Side-chain replacements in a nanobody directed at a CHC2 zinc finger protein

The starting design was a 119-residue nanobody that had no well-defined position on its target, a bacterial zinc finger CHC2-type domain-containing protein. Nothing here was measured; every structure and outcome was predicted.

Target sequence: MARIPDDELTRLKTDISLVRLVEGSGVVLNKHAKDYLGRCPFHDDRTPSLVISPESNLWHCLGACGTGGSVIDWVMKIQGG

Starting nanobody: QVQLVESGGGLVQAGGSLRLSCAASGSTFDPYAMGWYRQAPGKQRELVATILRSGTEIYADSVKGRFTISRDNAKNTVYLQMNSLKPEDTAVYYCRHWFWKSGSLDSYWGQGTQVTVSS

The predicted pose of the binder on its target:
């Protein structure tokens, strides 16, 4: 039995916007200057340490997990978590 | 490759101020983010402040209004101005730079500088 993974389909539909992908994953984002900040879904942070930078189309967690990357890295991480 | 060197730590009385500096040695690069973390004895290392290439500043609640992060891109240096210091701010302070490395996001840590705030 084969089916298209939901994450690949989402990526095809929203390929150019990390902000929309992250919001679609259930993370509440608030805009600060050119960036968006939110709580990292991969760790229990007291500080909203997740940063989405639309200009570079990159994300990273500045807190405990210290991970980040592109749209592809987000999809891989959310699938594993 | 990049090495980070912190300076500016020391002993200070409560209510006092210190300014930490962190310089990247050996080359210039444009890090994605630069920040300060601290670790007190018996505790986990925690985020203090970070400044993004975009200029966005992030602070832990415990230091907001007292600490200010800034950067000097020409010197590849990040600063932490620490005012109204409290004994609770006593820790080893570490610098961290984030950057792209071969298609993945990575970071370097500094060696740390001790800040001791006496009551």
């Amino acid at each position: 039995m084969a089916r298209i993974p939901d994450d690949e389909l989402t990526r095809l539909k929203t390929d150019i916007s990390l902000v929309r992908l992250v919001e679609g994953s259930g993370v509440v984002l608030n805009k600060h200057a050119k960036d968006y900040l939110g709580r990292c879904p991969f760790h229990d942070d007291r500080t909203p340490s997740l940063v989405i930078s639309p200009e570079s189309n990159l994300w990273h967690c500045l807190g405990a997990c210290g991970t980040g990357g592109s749209v592809i890295d987000w999809v891989m991480k959310i699938q594993g978590g | 490759q990049v090495q980070l060197v912190e300076s500016g730590g020391g002993l200070v009385q409560a209510g006092g101020s210190l300014r930490l500096s962190c310089a990247a040695s050996g080359s210039t690069f444009d890090p994605y983010a630069m920040g300060w973390y601290r670790q007190a004895p018996g505790k986990q290392r925690e985020l203090v402040a970070t400044i993004l290439r975009s200029g966005t500043e992030i602070y832990a609640d415990s230091v907001k209004g007292r600490f200010t992060i800034s950067r000097d891109n020409a010197k590849n240096t990040v600063y932490l101005q620490m005012n109204s210091l409290k004994p609770e701010d006593t820790a080893v302070y570490y610098c961290r730079h984030w950057f792209w490395k071969s298609g993945s996001l990575d970071s370097y840590w500094g060696q740390g500088t001790q800040v001791t705030v006496s009551s």

Residues are numbered sequentially along each chain, not by an antibody scheme. Each trial was made from, and compared with, the best design so far, called the current lead.

Trial 1 made the replacement T56I, and the model returned impaired binding. This swapped a hydroxyl-bearing side chain in CDR2 for a larger, nonpolar one. Neither version could be placed reliably on the target, so contacts offered no explanation. The starting design stayed.

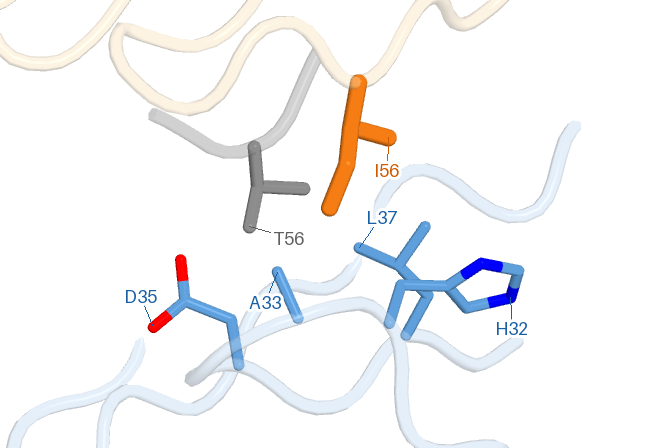
T56I, with the old side chain in gray, the new one in orange, and target His32, Ala33, Asp35 and Leu37 in blue. Dashes in these pictures mark polar contacts in a single prediction; only those that persist from model to model count as bonds in the text.

In trial 2, Y32Q+L52I+S54D seemed to leave predicted affinity lower. CDR1 gave up an aromatic ring, while CDR2 acquired a differently branched side chain and a negative charge. The pose remained unresolved and no single cause could be identified. The set was dropped.

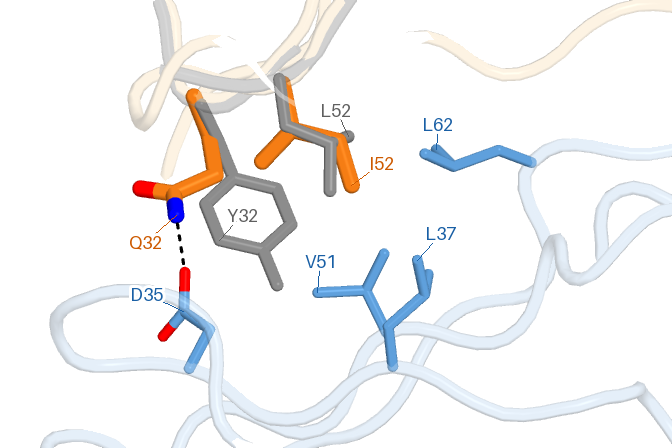
L52I and Y32Q near target Asp35, Leu37, Val51 and Leu62, with the old binder laid onto the new pose.

The G103E mutant of trial 3 looked like an improvement in the prediction. The nanobody now took a definite position, with Glu103 in CDR3 lying against target Lys13 and forming a salt bridge to it. Glycine has no side chain to offer that helical lysine, so the charge pair plausibly helped anchor the loop. This became the current lead.

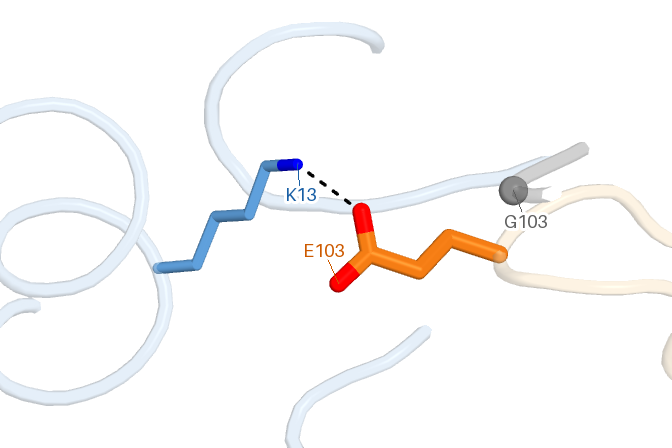
G103E beside target Lys13.

In trial 4, the binder bearing A33V+L52R+W98Y was predicted to engage the target far less tightly than the current lead. All three original residues had been near target Leu62: Trp98 rested against it, while Ala33 and Leu52 grazed it, the latter also brushing target Asp35. The variant lost its defined pose and was discarded. Crowding or added polarity around the leucine may have contributed.

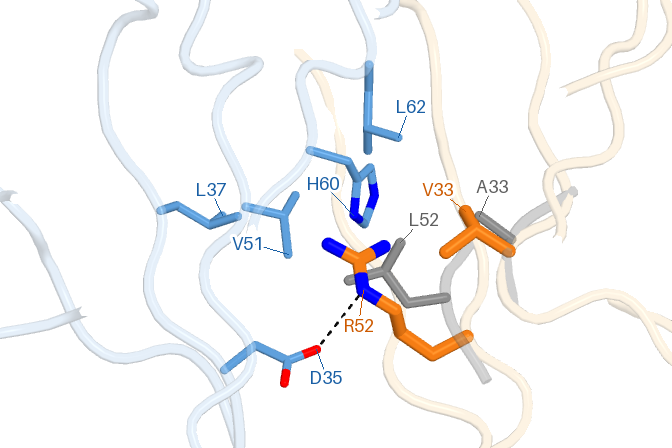
L52R and A33V with target Asp35, Leu37, Val51, His60 and Leu62.

For T56I+W98F, trial 5, the model indicated impaired binding. Binder Thr56 had leaned on target His32 and hydrogen-bonded to its backbone, which an isoleucine side chain cannot do, and phenylalanine offered target Leu62 a smaller ring. Either change could have mattered, but no reliable pose emerged to settle the question. Neither was kept.

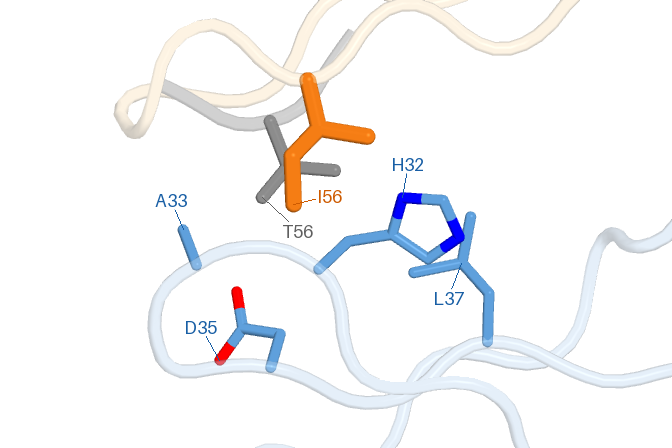
T56I among target His32, Ala33, Asp35 and Leu37.

In trial 6, R96S+W98T+E103N appeared to lower computed affinity. In CDR3, these replacements removed an arginine that skimmed target Gly63, the ring against target Leu62, and the charge paired with target Lys13. The smaller neutral residues probably offered too little to hold the loop in place. The pose became uncertain, and the current lead stood.

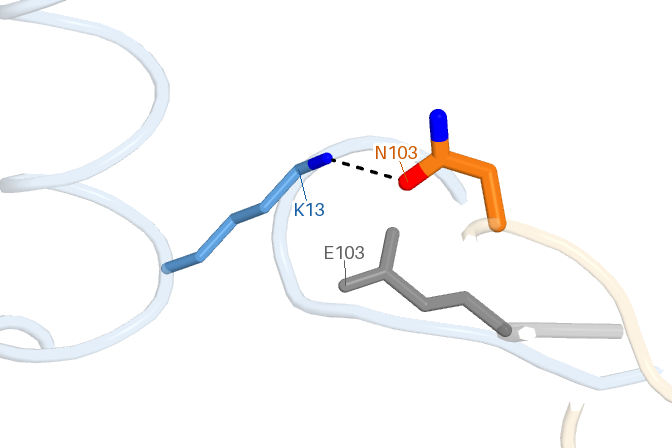
E103N next to target Lys13.

The Y32I+W100L+E103Y mutant of trial 7 looked like a large step backward in the model. Binder Tyr32 had hydrogen-bonded to target Ser53, Trp100 had lain against target Leu58, and Glu103 had paired with target Lys13. With both rings and the charge replaced together, no dependable pose remained and the losses could not be separated. The variant was set aside.

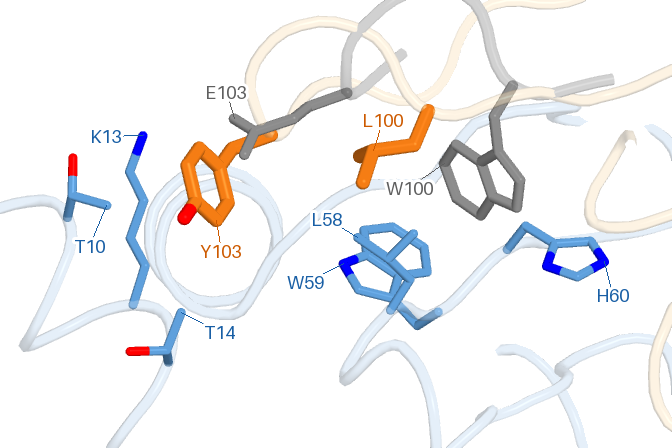
E103Y and W100L with target Thr10, Lys13, Thr14, Leu58, Trp59 and His60.

In trial 8, the binder bearing Y59A was expected to engage the target about as tightly as the current lead. Tyrosine and alanine at this CDR2 position both made only glancing contact with target Thr47, suggesting that the ring added little. Tyr59 was retained.

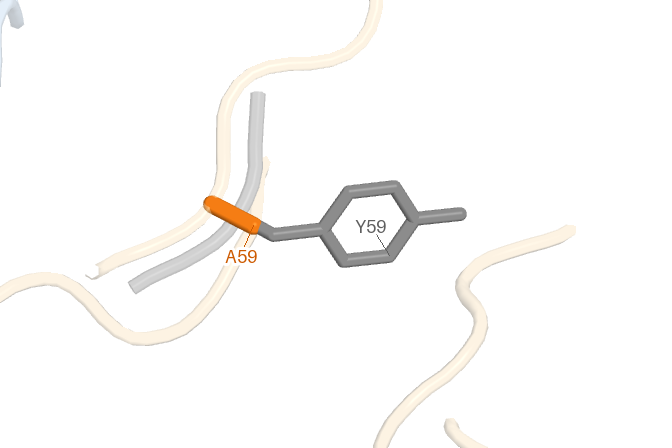
Y59A, with no target residue close enough to be drawn.

Trial 9 tested Y32H+T56W, and the model reported impaired binding. Both the tyrosine bonded to target Ser53 and the threonine bonded to the backbone of target His32 were gone, and the nanobody no longer settled in place. The lost bonds or the bulk of tryptophan might have been responsible. The pair was dropped.

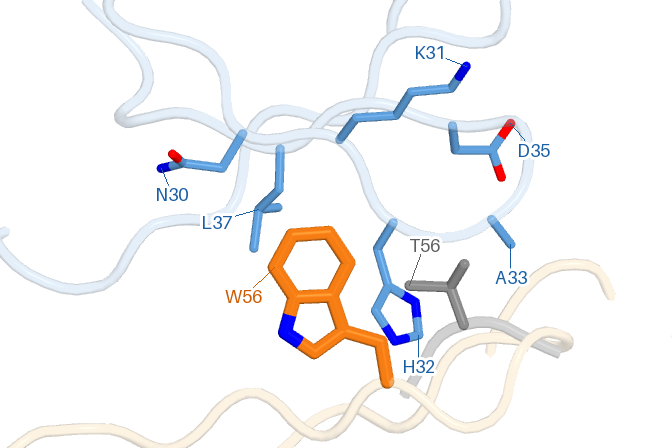
T56W beside target Asn30, Lys31, His32, Ala33, Asp35 and Leu37.

In trial 10, T56Y seemed to leave predicted affinity about where it was. Tyrosine gave up the backbone hydrogen bond but lay against target His32 and Leu37, while binder Ile58 lost its own contact with Leu37. This looked like an even trade, and it suggested that the hydrogen bond was dispensable. Thr56 stayed in the current lead.

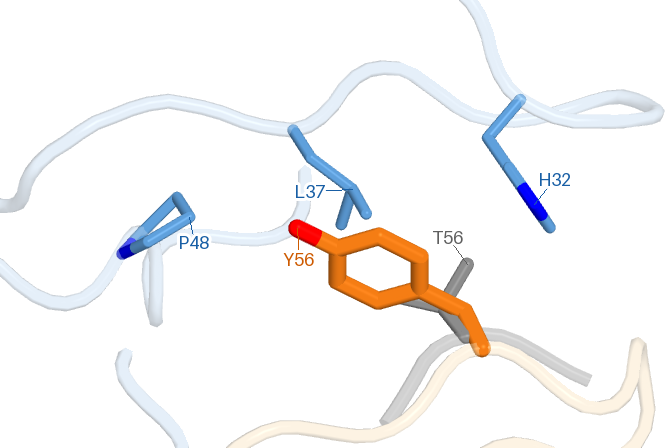
T56Y near target His32, Leu37 and Pro48, with the old binder laid onto the new pose.

The R53T+W98R+S102G mutant of trial 11 came out of the prediction as an improvement. Binder positions 53 and 102 had no persistent target contact before or after. Arg98 lay against target Leu62 as tryptophan had, presumably using the hydrocarbon part of its side chain. Elsewhere, binder Tyr32 and Leu47 closed onto that same leucine, and binder Asp61 formed a salt bridge with target Arg39. The benefit may have come from this wider resettling, with no replacement individually credited. All three were carried forward.

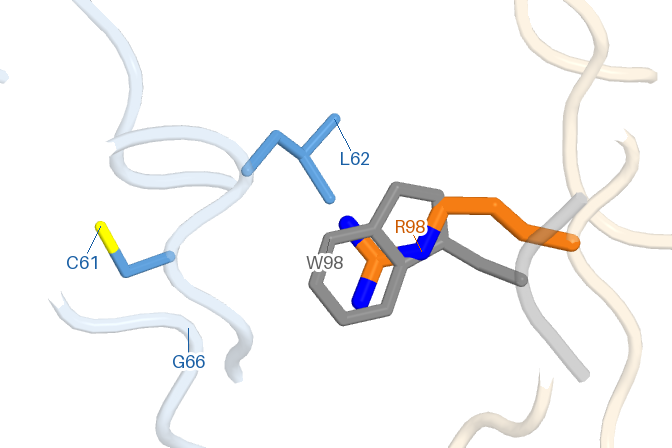
W98R with target Cys61, Leu62 and Gly66.

In trial 12, the binder bearing T56I+W100H was predicted to engage the target far more tightly than the current lead. Thr56 had hydrogen-bonded to target Asp35 and the His32 backbone while touching Leu37; Ile56 fitted against all three without those bonds. Trp100 had covered target Leu58 and His60, whereas His100 only brushed His60. Meanwhile, binder Tyr32 gained contact with target His60 and binder Leu52 with target Val51, although binder Ser54 lost its hydrogen bond to target Asp35.

The smaller residue at position 100 may have let the neighboring loops settle closer. Since T56I had fared worse in earlier backgrounds and W100H was not tested alone, the credit belonged to the pair, and both entered the current lead.

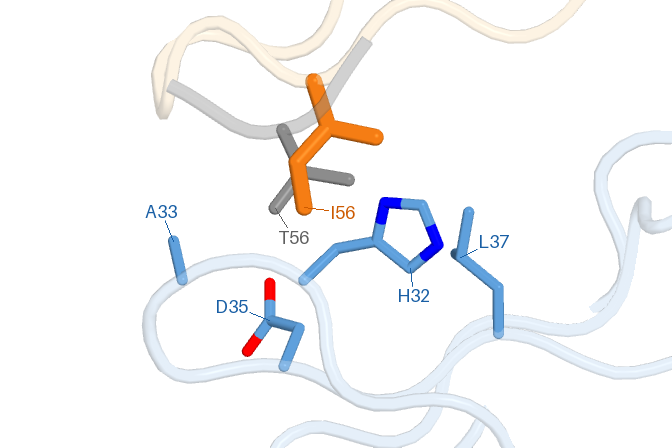
T56I with target His32, Ala33, Asp35 and Leu37.

For T28I, trial 13, the model gave essentially unaltered binding. Neither side chain at this CDR1 position held a contact with the target. Binder Asp61 lost its packing against target Arg46 at no evident cost. The replacement was not adopted.

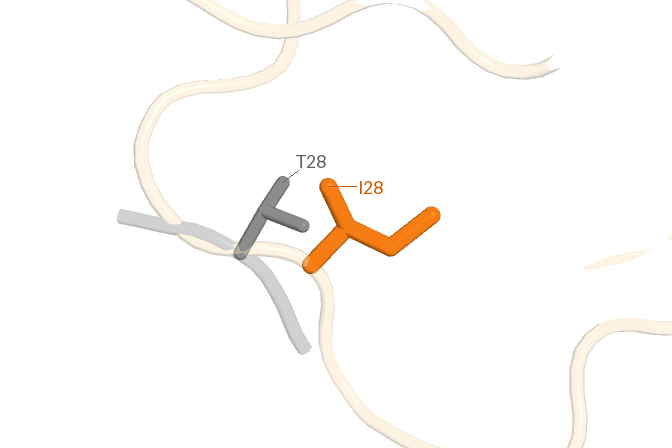
T28I, with no target residue near enough to appear.

In trial 14, I56T+R98F+E103H appeared to leave computed affinity roughly unchanged. Thr56 recovered its hydrogen bonds to target Asp35 and the His32 backbone, and Phe98 took over the contact with target Leu62. His103 stayed against target Leu58 but lost the Lys13 salt bridge, while also removing a negative charge that had sat close to target Asp73.

Binder Thr50 gained contact with target Leu62 and binder Ser54 bonded to target Asp35 again, while binder Leu52 and Asp61 came away from target Val51 and Arg46, respectively. Gains and losses apparently balanced, and the salt bridge was not essential in this setting. The current lead was kept.

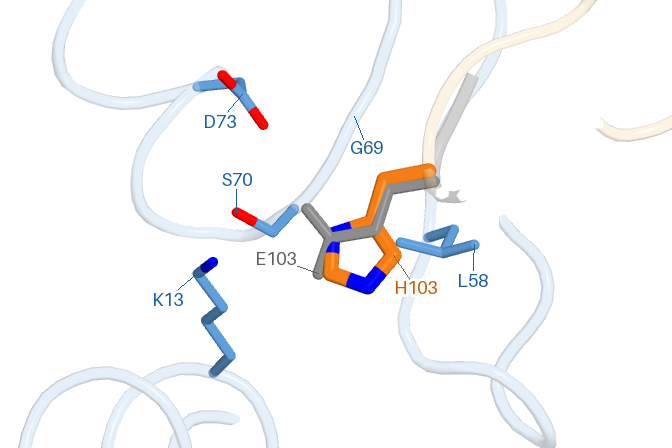
E103H among target Lys13, Leu58, Gly69, Ser70 and Asp73.

The Y32N mutant of trial 15 looked, frankly, like a large step backward in predicted binding. The tyrosine had rested against both His60 and Leu62 of the target, and with asparagine the nanobody had no trustworthy pose. This single replacement pointed directly to the importance of Tyr32, probably because a short polar amide could not cover the same surface. Tyrosine stayed.

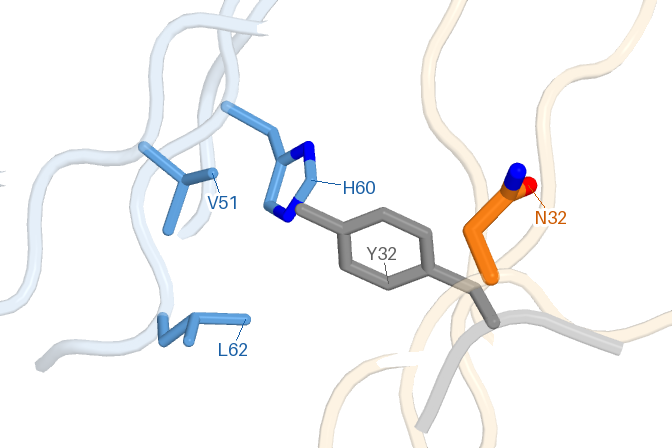
Y32N near target Val51, His60 and Leu62.

In trial 16, the binder bearing P31L+M34K+E57I was modelled as engaging the target more tightly than the current lead. None of these CDR1 and CDR2 positions touched the target consistently, before or after, so their own contacts did not explain the result. Binder Leu52 did gain contact with target Leu62, perhaps through a shift in loop shape. All three replacements were kept.

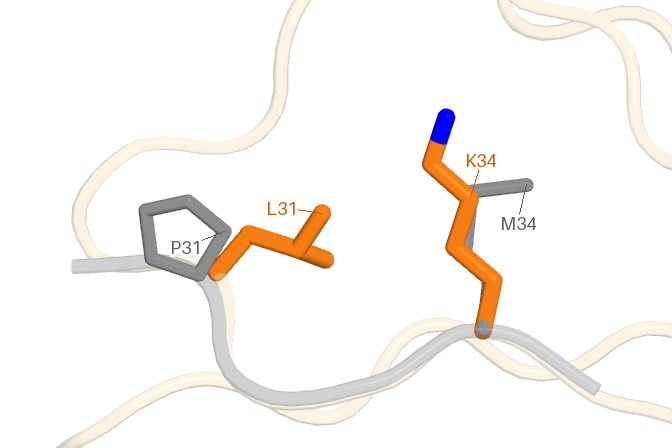
P31L and M34K, with no target residue close enough to be shown.

For Y32H+Y59W+E103L, trial 17, the model returned severely impaired binding. The set replaced the tyrosine against target His60 and Leu62, enlarged a residue that only skimmed target Thr47, and removed the charge paired with target Lys13. No clear pose survived, and the variant was rejected. Trial 15 made the loss of Tyr32 a likely contributor, though the other replacements could have added to it.

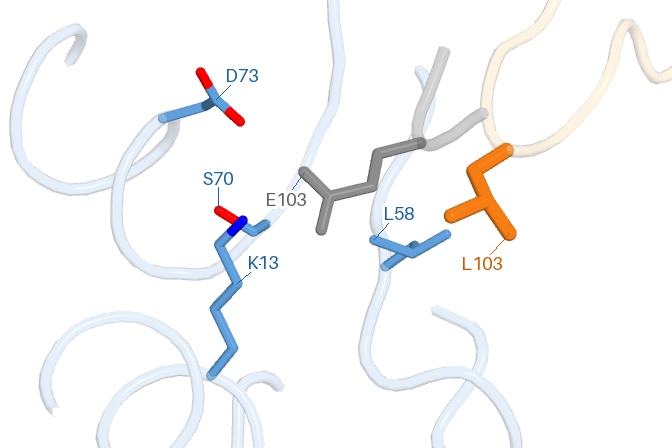
E103L near target Lys13, Leu58, Ser70 and Asp73, with the variant laid onto the earlier design's pose.

The best design overall came from trial 16 and carried P31L+M34K+R53T+T56I+E57I+W98R+W100H+S102G+G103E. Its predicted binding was far better than that of the start, and its interface was modelled with confidence.

Final nanobody: QVQLVESGGGLVQAGGSLRLSCAASGSTFDLYAKGWYRQAPGKQRELVATILTSGIIIYADSVKGRFTISRDNAKNTVYLQMNSLKPEDTAVYYCRHRFHKGESLDSYWGQGTQVTVSS

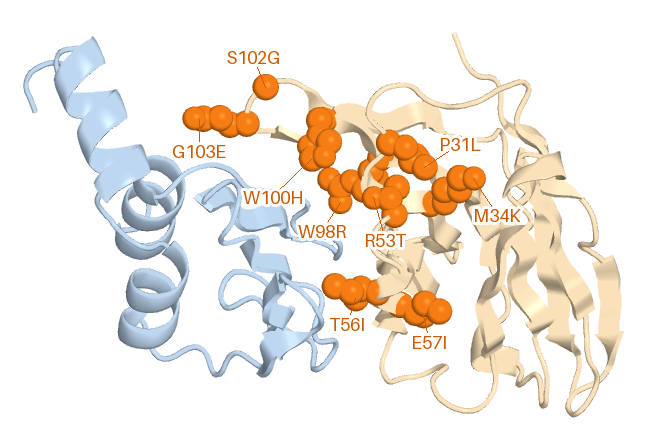
The whole final complex, with the target in pale blue, the binder in pale orange, and side chains that differ from the start as orange spheres.

Taken together, the predictions favored a binder that surrounded target Leu62 and covered nearby His60. Binder Tyr32 spanned both, Leu52 joined target Val51 to Leu62, and Leu105 lay against His60. Binder Tyr37 and Arg98 added hydrogen bonds to the backbones of target Leu62 and Cys61, respectively. Binder position 98 seemed to suit a large side chain, since tryptophan, arginine and phenylalanine each reached Leu62 in suitable backgrounds.

Around that center, the predictions favored glutamate at binder position 103, against target Lys13 and Leu58, although histidine was tolerated alongside other changes. They also favored covering target Leu37 with binder Ile56 and Ile58, with the choice between isoleucine and threonine at 56 depending on its companions. Framework Asp61 extended the interface to target Arg46 and Thr47.

The clearest thing to avoid was replacing binder Tyr32, as every variant that did so was predicted to bind worse. Changing several contacting residues at once often cost the pose, while the single replacements at peripheral binder positions 28 and 59 brought no predicted gain.